# Side-chain swaps in a nanobody against a PqqD family protein

The starting design is a 116-residue nanobody (VHH) that has no well-defined modelled position on its target, a bacterial PqqD family protein.

Target sequence: MKAQEAVVFTDLDDGSAVLLHLDNKFYYSLNESGSFMWQLIEKNDGAMSKEKLVEALCEQFDVSPDQAQSDVSEFIEDLTREGLISVKSDS

Starting binder sequence: QVQLVESGGGLVRTGGSLRLSCAASGSTDGYLIFKWYRQAPGLQREWIATIFSFQLIGYASSVEGRFTGSRENEETVYLYLNNLEPEDTAVYYCEVLVVEEGKSYWGQGTQVTVSS

Folding the sequences together gives this model.
Amino acid sequence: MKAQEAVVFTDLDDGSAVLLHLDNKFYYSLNESGSFMWQLIEKNDGAMSKEKLVEALCEQFDVSPDQAQSDVSEFIEDLTREGLISVKSDS
Amino acid sequence: QVQLVESGGGLVRTGGSLRLSCAASGSTDGYLIFKWYRQAPGLQREWIATIFSFQLIGYASSVEGRFTGSRENEETVYLYLNNLEPEDTAVYYCEVLVVEEGKSYWGQGTQVTVSS
Repeated sequence: MKAQEAVVFTDLDDGSAVLLHLDNKFYYSLNESGSFMWQLIEKNDGAMSKEKLVEALCEQFDVSPDQAQSDVSEFIEDLTREGLISVKSDS
Repeated sequence: QVQLVESGGGLVRTGGSLRLSCAASGSTDGYLIFKWYRQAPGLQREWIATIFSFQLIGYASSVEGRFTGSRENEETVYLYLNNLEPEDTAVYYCEVLVVEEGKSYWGQGTQVTVSS
């Protein structure tokens, strides 16, 4: 999965973040775990997978694997629906 | 059947704040996505925010930085309206999309009036 180029990430010092979609000018707030996942997606430039996100979330946060799996799935579906990521990464 | 109850509207002075709430009842198992809209007199209904999961909340550019959504639990969300201006006067509506059904349900709206 790959972050869309038109999306600008801004860290908000309290662990949360904001995404701004430059084409439609919608903005999105992310909590701490959402910011963490977004940064992993952006850093890995298309190499990130749901399975890797679940592992990372469990390692970084005090969350059960079942809850992490549900949270990651919903997050990725929501990001895809909003046009913030593309599911098929570059090679 | 899902039923929505909006509350928290009222009369407030310019620069004031309100918290709107939207509570769903009778919901089925599944993922609920909440959306906030408003309709000023003589205008079309305007989307202002979508509250997804706890990790993501989307906003229209017209309300950037002044309105903040939050999700208390699977059935209840809030919309915090800050630095209100007379142009924010409208009936505010909540919609819930039940993802597994592919259907939306609407509340009756709550009036927000901002005086000069």

All structures and rankings here come from prediction, not from measurement. Residues are numbered sequentially along each chain, without an antibody numbering scheme. Each variant is compared with the parent sequence, meaning the best design up to that point.

## L56Y

L56Y, in the binder's CDR2, is predicted to bind worse. It trades an aliphatic side chain for a larger ring with a polar tip. Neither design can be placed reliably on the target, so no contact explains the loss, and L56 stays.

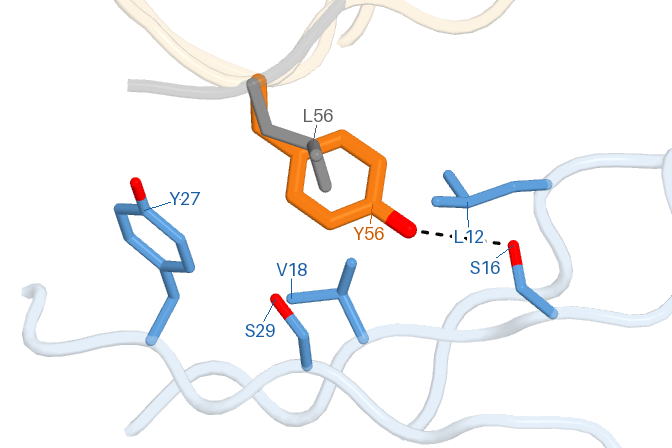
L56Y with the old binder laid onto the new pose, showing the old side chain in gray, the new in orange, and target L12, S16, V18, Y27 and S29 in blue. Only one of the repeated predictions is pictured each time, with dashes for its possible hydrogen bonds; some don't hold up in repeat predictions, and the text doesn't count them.

## I57G

At the next CDR2 position, I57G ranks lower. Glycine removes a branched side chain and frees the backbone, which may loosen this segment, although the binding geometry is too uncertain before and after to tell.

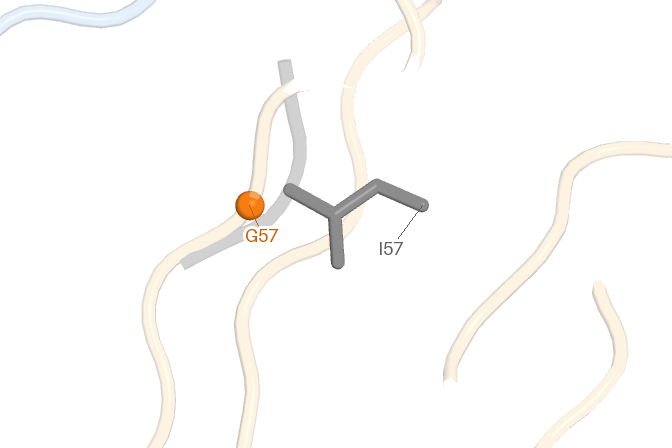
I57G with the old binder laid onto the new pose and no target residue near enough to draw.

## I57F

I57F is also disfavored by the calculation. The complex remains unresolved, leaving no contacts to interpret. Neither removing this side chain nor enlarging it to an aromatic ring helps, and the starting design remains the parent sequence.

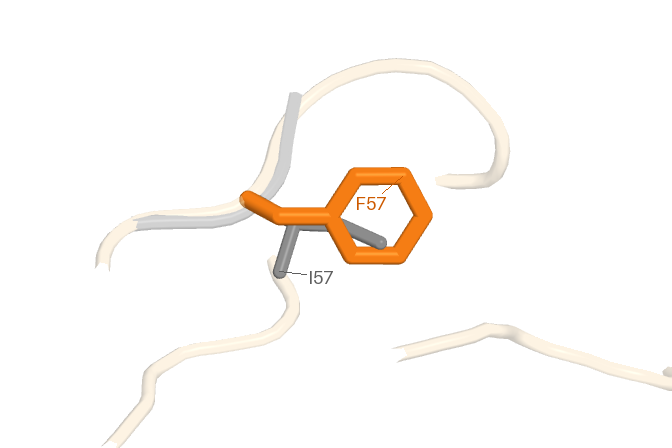
I57F with the old binder overlaid on the new pose and no target residue within drawing range.

## I33D/I57V

Pairing I33D in CDR1 with I57V in CDR2 gives a predicted gain. The binder now takes a definite position. Its D33 forms a salt bridge with target R81, on a helix, and its V57 makes a backbone-to-backbone hydrogen bond with target S29, on a strand.

Valine keeps isoleucine's β-branching, which suits an extended backbone, while being one carbon smaller. That may ease pairing with the target strand, but the swaps arrive together and neither can take sole credit. I33D/I57V becomes the parent sequence.

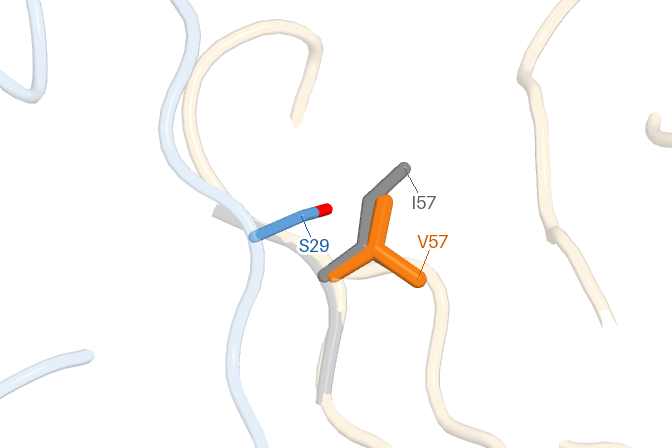
The I57V swap beside target S29.

## V57N/G58Y

The CDR2 pair V57N/G58Y brings a large predicted loss. In the parent sequence, V57 bonds to the backbone of target S29 and G58 just grazes target Y27 and Y28. The variant has no dependable placement. A tyrosine may not fit where glycine lies against the strand, and asparagine is a poorer strand former than valine, so either swap could be responsible.

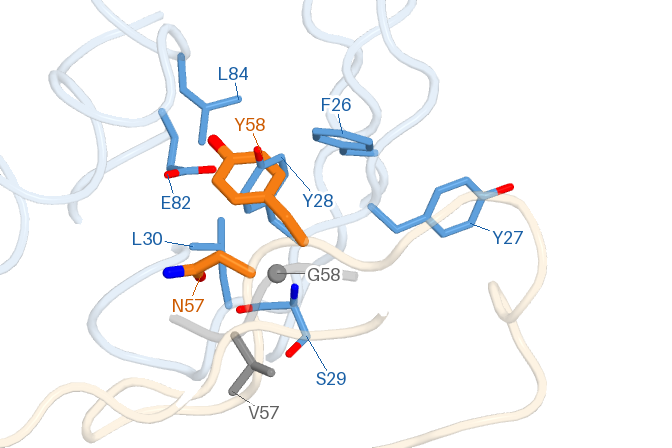
V57N/G58Y laid onto the earlier design's pose, with target F26 through L30, E82 and L84.

## F52Y

Predicted binding is weaker with F52Y in CDR2. Binder F52 rests against target Y28, D78 and E82, spanning strand and helix, and with tyrosine the model no longer settles on an arrangement. The only addition is a hydroxyl, which suggests that the site lacks either room or a suitable hydrogen-bond partner at the ring's tip.

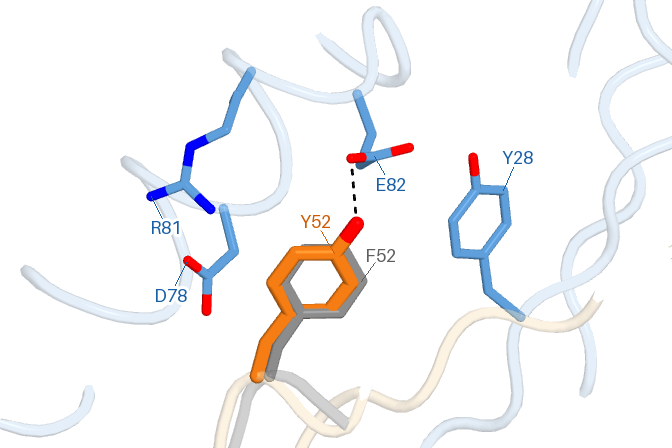
F52Y among target Y28, D78, R81 and E82.

## Q55I

Q55I, also in CDR2, is predicted to bind better. Binder Q55 lies against target N31, G34 and F75. Isoleucine keeps the backbone hydrogen bond to target N31 and fits against N31, D71 and F75. Elsewhere, binder Y59 gains a hydrogen bond to target S29, while binder L56 loses contact with target D78.

A compact nonpolar side chain probably suits the ring of target F75 better than an amide does. The swap is kept, making the parent sequence I33D/Q55I/I57V.

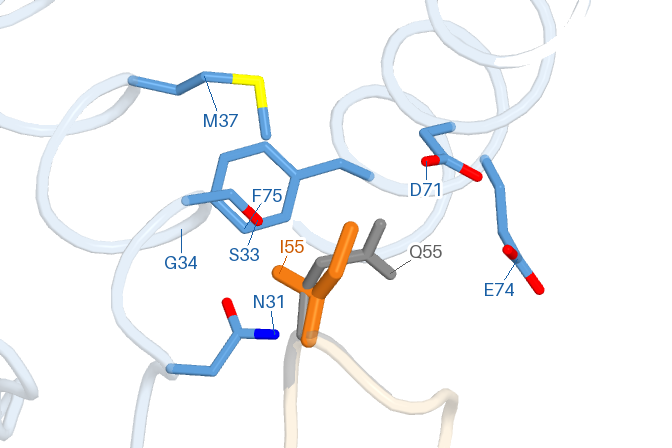
Q55I with target N31, G34, D71, F75 and their neighbors.

## D29S/Y31R

The CDR1 pair D29S/Y31R leaves the ranking about the same. Binder position 29 makes no lasting contact as either aspartate or serine. Binder Y31 leans on target E74 and hydrogen-bonds to it, whereas R31 keeps the contact and forms salt bridges with target E77 and D78. It also comes near the positive charge of target R81. That repulsion and the lost hydrogen bond may offset the new bridges, and neither swap is kept.

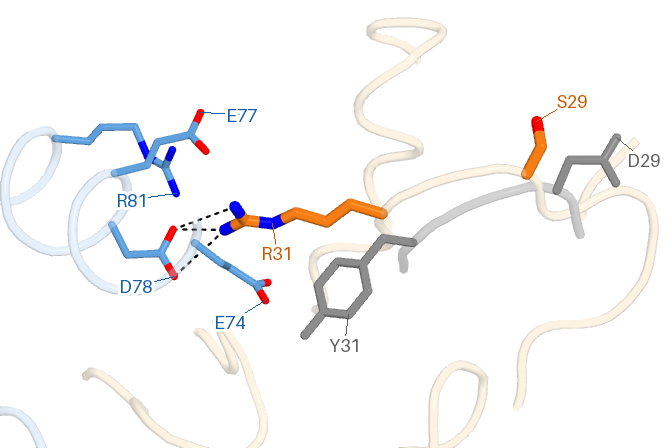
D29S/Y31R with target E74, E77, D78 and R81.

## I55Y

I55Y ranks far lower. Tyrosine retains the backbone bond to target N31 and the contacts with D71 and F75, reaches target S33, G34 and M37, and adds a hydrogen bond to D71. However, hydrogen bonds disappear elsewhere: binder Y31 to target E74, binder Y59 to target S29, and binder framework G65 to target Y27. Binder L56 now meets target L30.

The bulky ring seems to win its local contacts by shifting the rest of the binder, so a residue that touches more of the target can still make a poorer modelled interface.

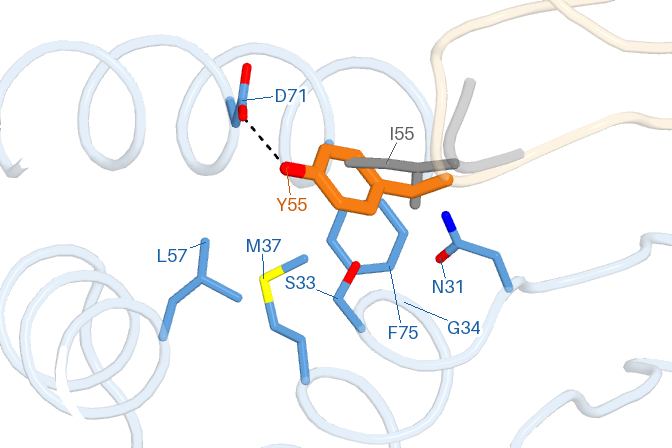
I55Y with target N31, S33, G34, M37, L57, D71 and F75.

## Y31R

On its own, Y31R leaves predicted binding essentially unchanged. The tyrosine's hydrogen bond to target E74 gives way to salt bridges with target E74, E77 and D78, again close to target R81. Surface salt bridges often yield little because both partners must shed water, and the nearby like charge may cancel what remains. The parent sequence keeps Y31.

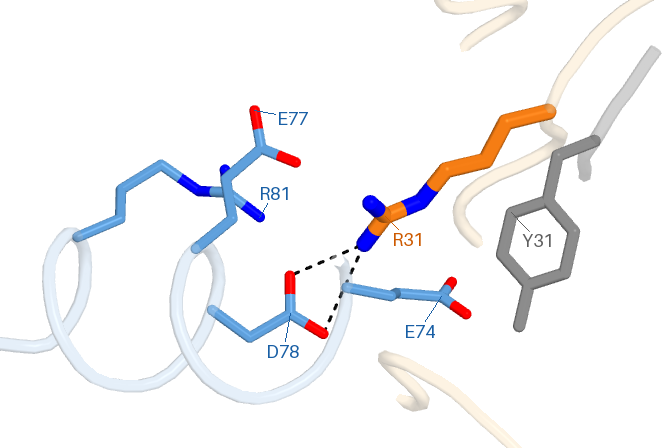
Y31R facing target E74, E77, D78 and R81.

## I55Q/V57T

I55Q/V57T is strongly disfavored by the calculation. The backbone bonds to target N31 and S29 survive, but Q55 lacks isoleucine's contacts with target D71 and F75, and binder Y59 loses its hydrogen bond to target S29.

Undoing the favorable Q55I swap probably accounts for part of the loss. Its size hints that threonine costs something too, perhaps because it puts a hydroxyl where valine has a methyl group.

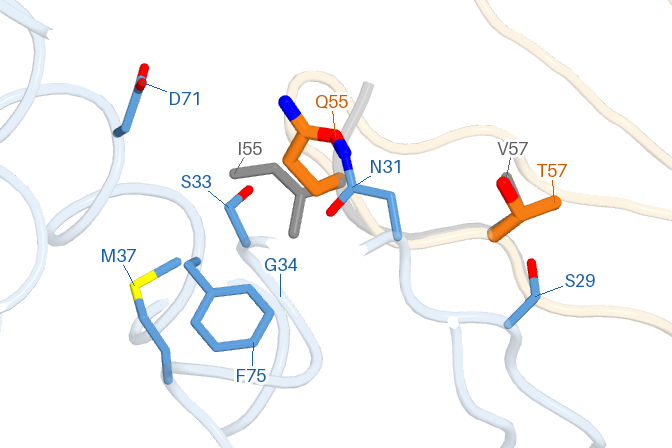
I55Q/V57T with target S29, N31, D71, F75 and nearby residues.

## Y31R/V57H

Y31R/V57H is predicted to bind worse. Binder R31 touches target E74 and bridges to D78, with target R81 close by. H57 preserves the backbone bond to target S29, and binder L56 gains a contact with target L30.

Since Y31R alone is neutral, histidine is the likelier cause. The contacts do not show why, though a larger, polar side chain without β-branching may support the paired backbone less well.

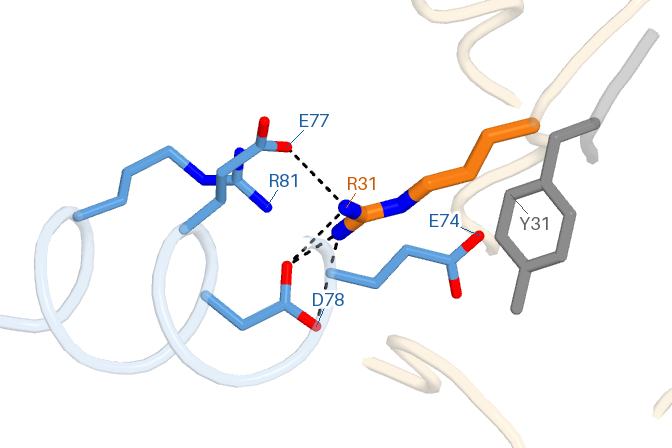
The Y31R swap of this pair, with target E74, E77, D78 and R81.

## V57E/Y59F

Predicted binding is much weaker for the CDR2 pair V57E/Y59F. In the parent sequence both positions hold the target strand: V57 pairs with target S29, while Y59 pairs with the backbone of target Y27, lies against that residue and hydrogen-bonds to S29. The variant cannot be positioned with any certainty. Adding a charge beside the strand and removing the tyrosine hydroxyl are both plausible costs, and this variant cannot separate them.

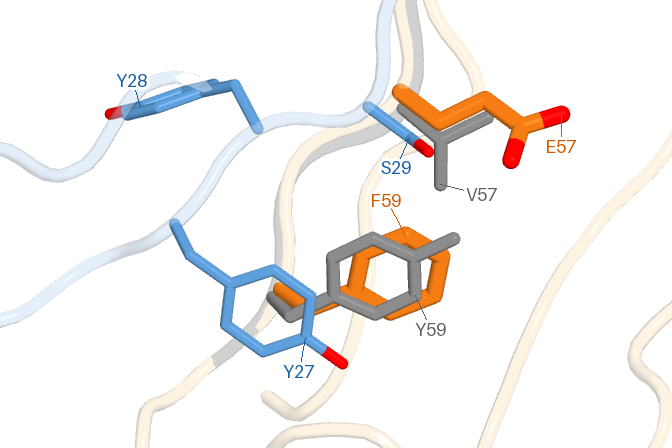
V57E/Y59F alongside target Y27, Y28 and S29.

## F54V/Y59L

F54V/Y59L, which removes two CDR2 rings, gives a predicted loss. V54 keeps the backbone hydrogen bond to target N31. L59 still pairs with the backbone of target Y27, but loses tyrosine's packing there and its hydrogen bond to target S29. In the binder framework, S61 gains contact with target Y27 as G65 loses its bond to it.

The changed contacts point toward Y59L, although a cost from F54V cannot be excluded.

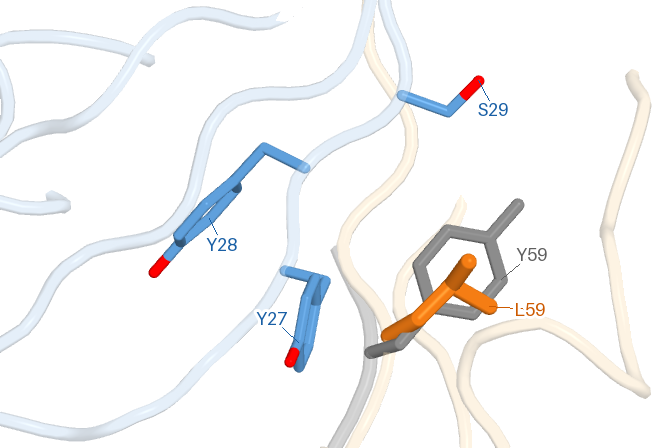
The Y59L swap with target Y27, Y28 and S29.

## F52K/V57H

F52K/V57H ranks far below the parent sequence. K52 stays against target D78 and E82 and forms a salt bridge with E82, but it gives up target Y28 and approaches the like charge of target R81. H57 keeps its backbone bond to target S29. Binder S53 gains a hydrogen bond to target D78, and binder L56 meets target L30 and D78, while binder Y31 and Y59 lose their bonds to target E74 and S29.

The loss exceeds that of Y31R/V57H, suggesting that a salt bridge is a poor substitute for the phenyl ring.

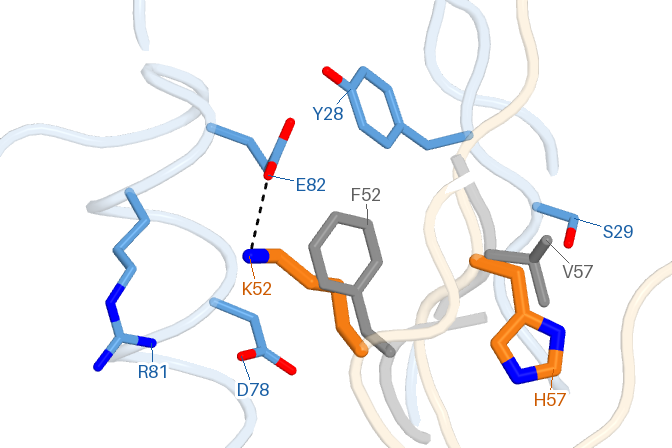
F52K/V57H with target Y28, S29, D78, R81 and E82.

## F52S/F54Y

The calculation strongly disfavors F52S/F54Y, and no clear binding arrangement emerges. Serine is probably too small and polar to fill the space that binder F52 occupies among target Y28, D78 and E82. Binder F54 bonds to target N31 through the backbone, which tyrosine could in principle also do, but its share of the loss is unknown.

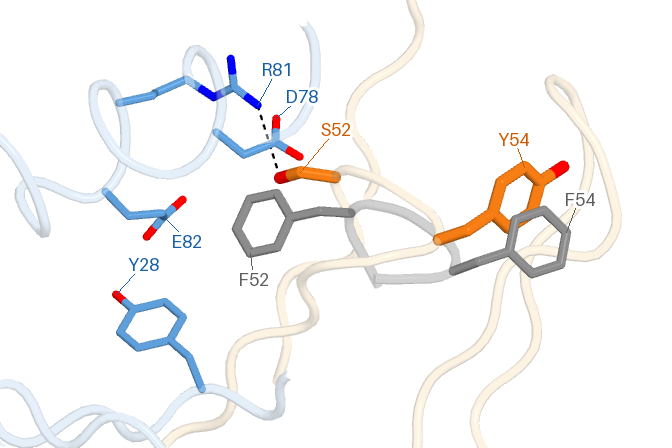
F52S/F54Y with target Y28, D78, R81 and E82.

## F52V

F52V alone produces a large predicted loss, and the binder's placement again becomes uncertain. Valine is nonpolar, so hydrophobicity by itself appears insufficient. Taken with the tyrosine, lysine and serine variants, this suggests that spanning target Y28 and the helix takes the reach and flat, nonpolar shape of phenylalanine.

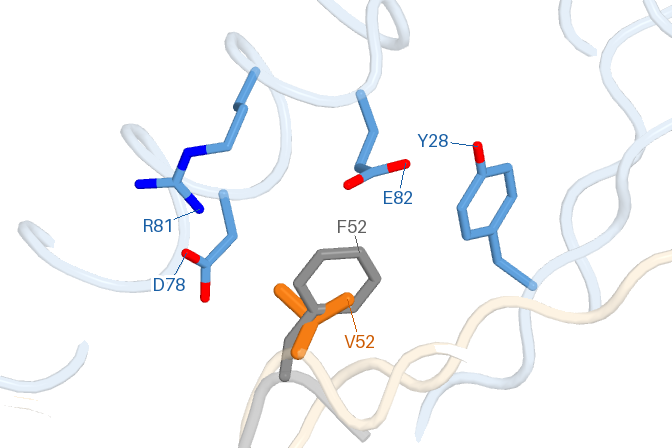
F52V among target Y28, D78, R81 and E82.

## Y31R/D33I

The CDR1 pair Y31R/D33I is predicted to bind far better. R31 remains against target E74 and replaces tyrosine's hydrogen bond with salt bridges to target E74 and D78, still near R81. Binder D33, which bridged to target R81 when first introduced, has no persistent contact in the current parent sequence. The restored I33 only brushes target D78 and R81, and binder Y59 loses its hydrogen bond to target S29.

Y31R alone is neutral in this same parent sequence, so the gain depends on D33I, though whether it also needs R31 is untested. Isoleucine's light contacts hardly explain so large a change. One possibility is that D33 places an unfavorable negative charge near target D78, or competes with the target for binder R31. Both swaps are kept.

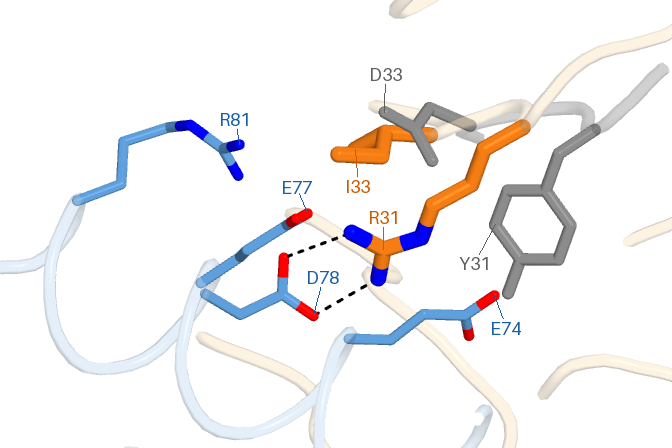
Y31R/D33I with target E74, E77, D78 and R81.

## The resulting design: Y31R/Q55I/I57V

The best design overall is Y31R/Q55I/I57V, with position 33 back at its original isoleucine. It ranks far higher than the start, and its modelled interface is well defined.

Final binder sequence: QVQLVESGGGLVRTGGSLRLSCAASGSTDGRLIFKWYRQAPGLQREWIATIFSFILVGYASSVEGRFTGSRENEETVYLYLNNLEPEDTAVYYCEVLVVEEGKSYWGQGTQVTVSS

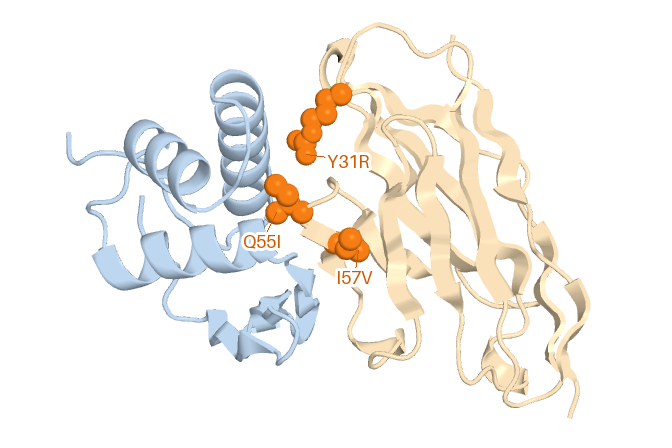
The whole final complex, with the target in pale blue, the binder in pale orange and the Y31R/Q55I/I57V side chains as orange spheres.

## What the predictions favor against this target

The predictions favor a CDR2 that runs along the target's strand and adjoining loop, with binder I55, V57 and Y59 bonding backbone to backbone with target N31, S29 and Y27, respectively. Binder F54 adds a backbone bond to target N31, and binder L56 sits against target Y28 and L79. From the framework, W47, S61 and G65 meet target F26, K25 and Y27.

Among the side chains tried, the calculation prefers phenylalanine at binder position 52, against target D78 and E82, and a compact nonpolar isoleucine at 55, against target F75. Small, β-branched, nonpolar valine fares best at 57. Glycine at 58 and tyrosine at 59 are worth keeping, although both were changed only in paired swaps. In CDR1, the favored combination is arginine at 31, facing the acidic target E74 and D78, with uncharged isoleucine at 33.

The predictions argue against replacing binder F52, putting a bulky ring at 55, placing polar, charged or aromatic side chains at 57, or leaving aspartate at 33 alongside R31. New salt bridges and extra local contacts are no guarantee of a predicted gain, particularly when they come at the expense of interactions elsewhere in the interface.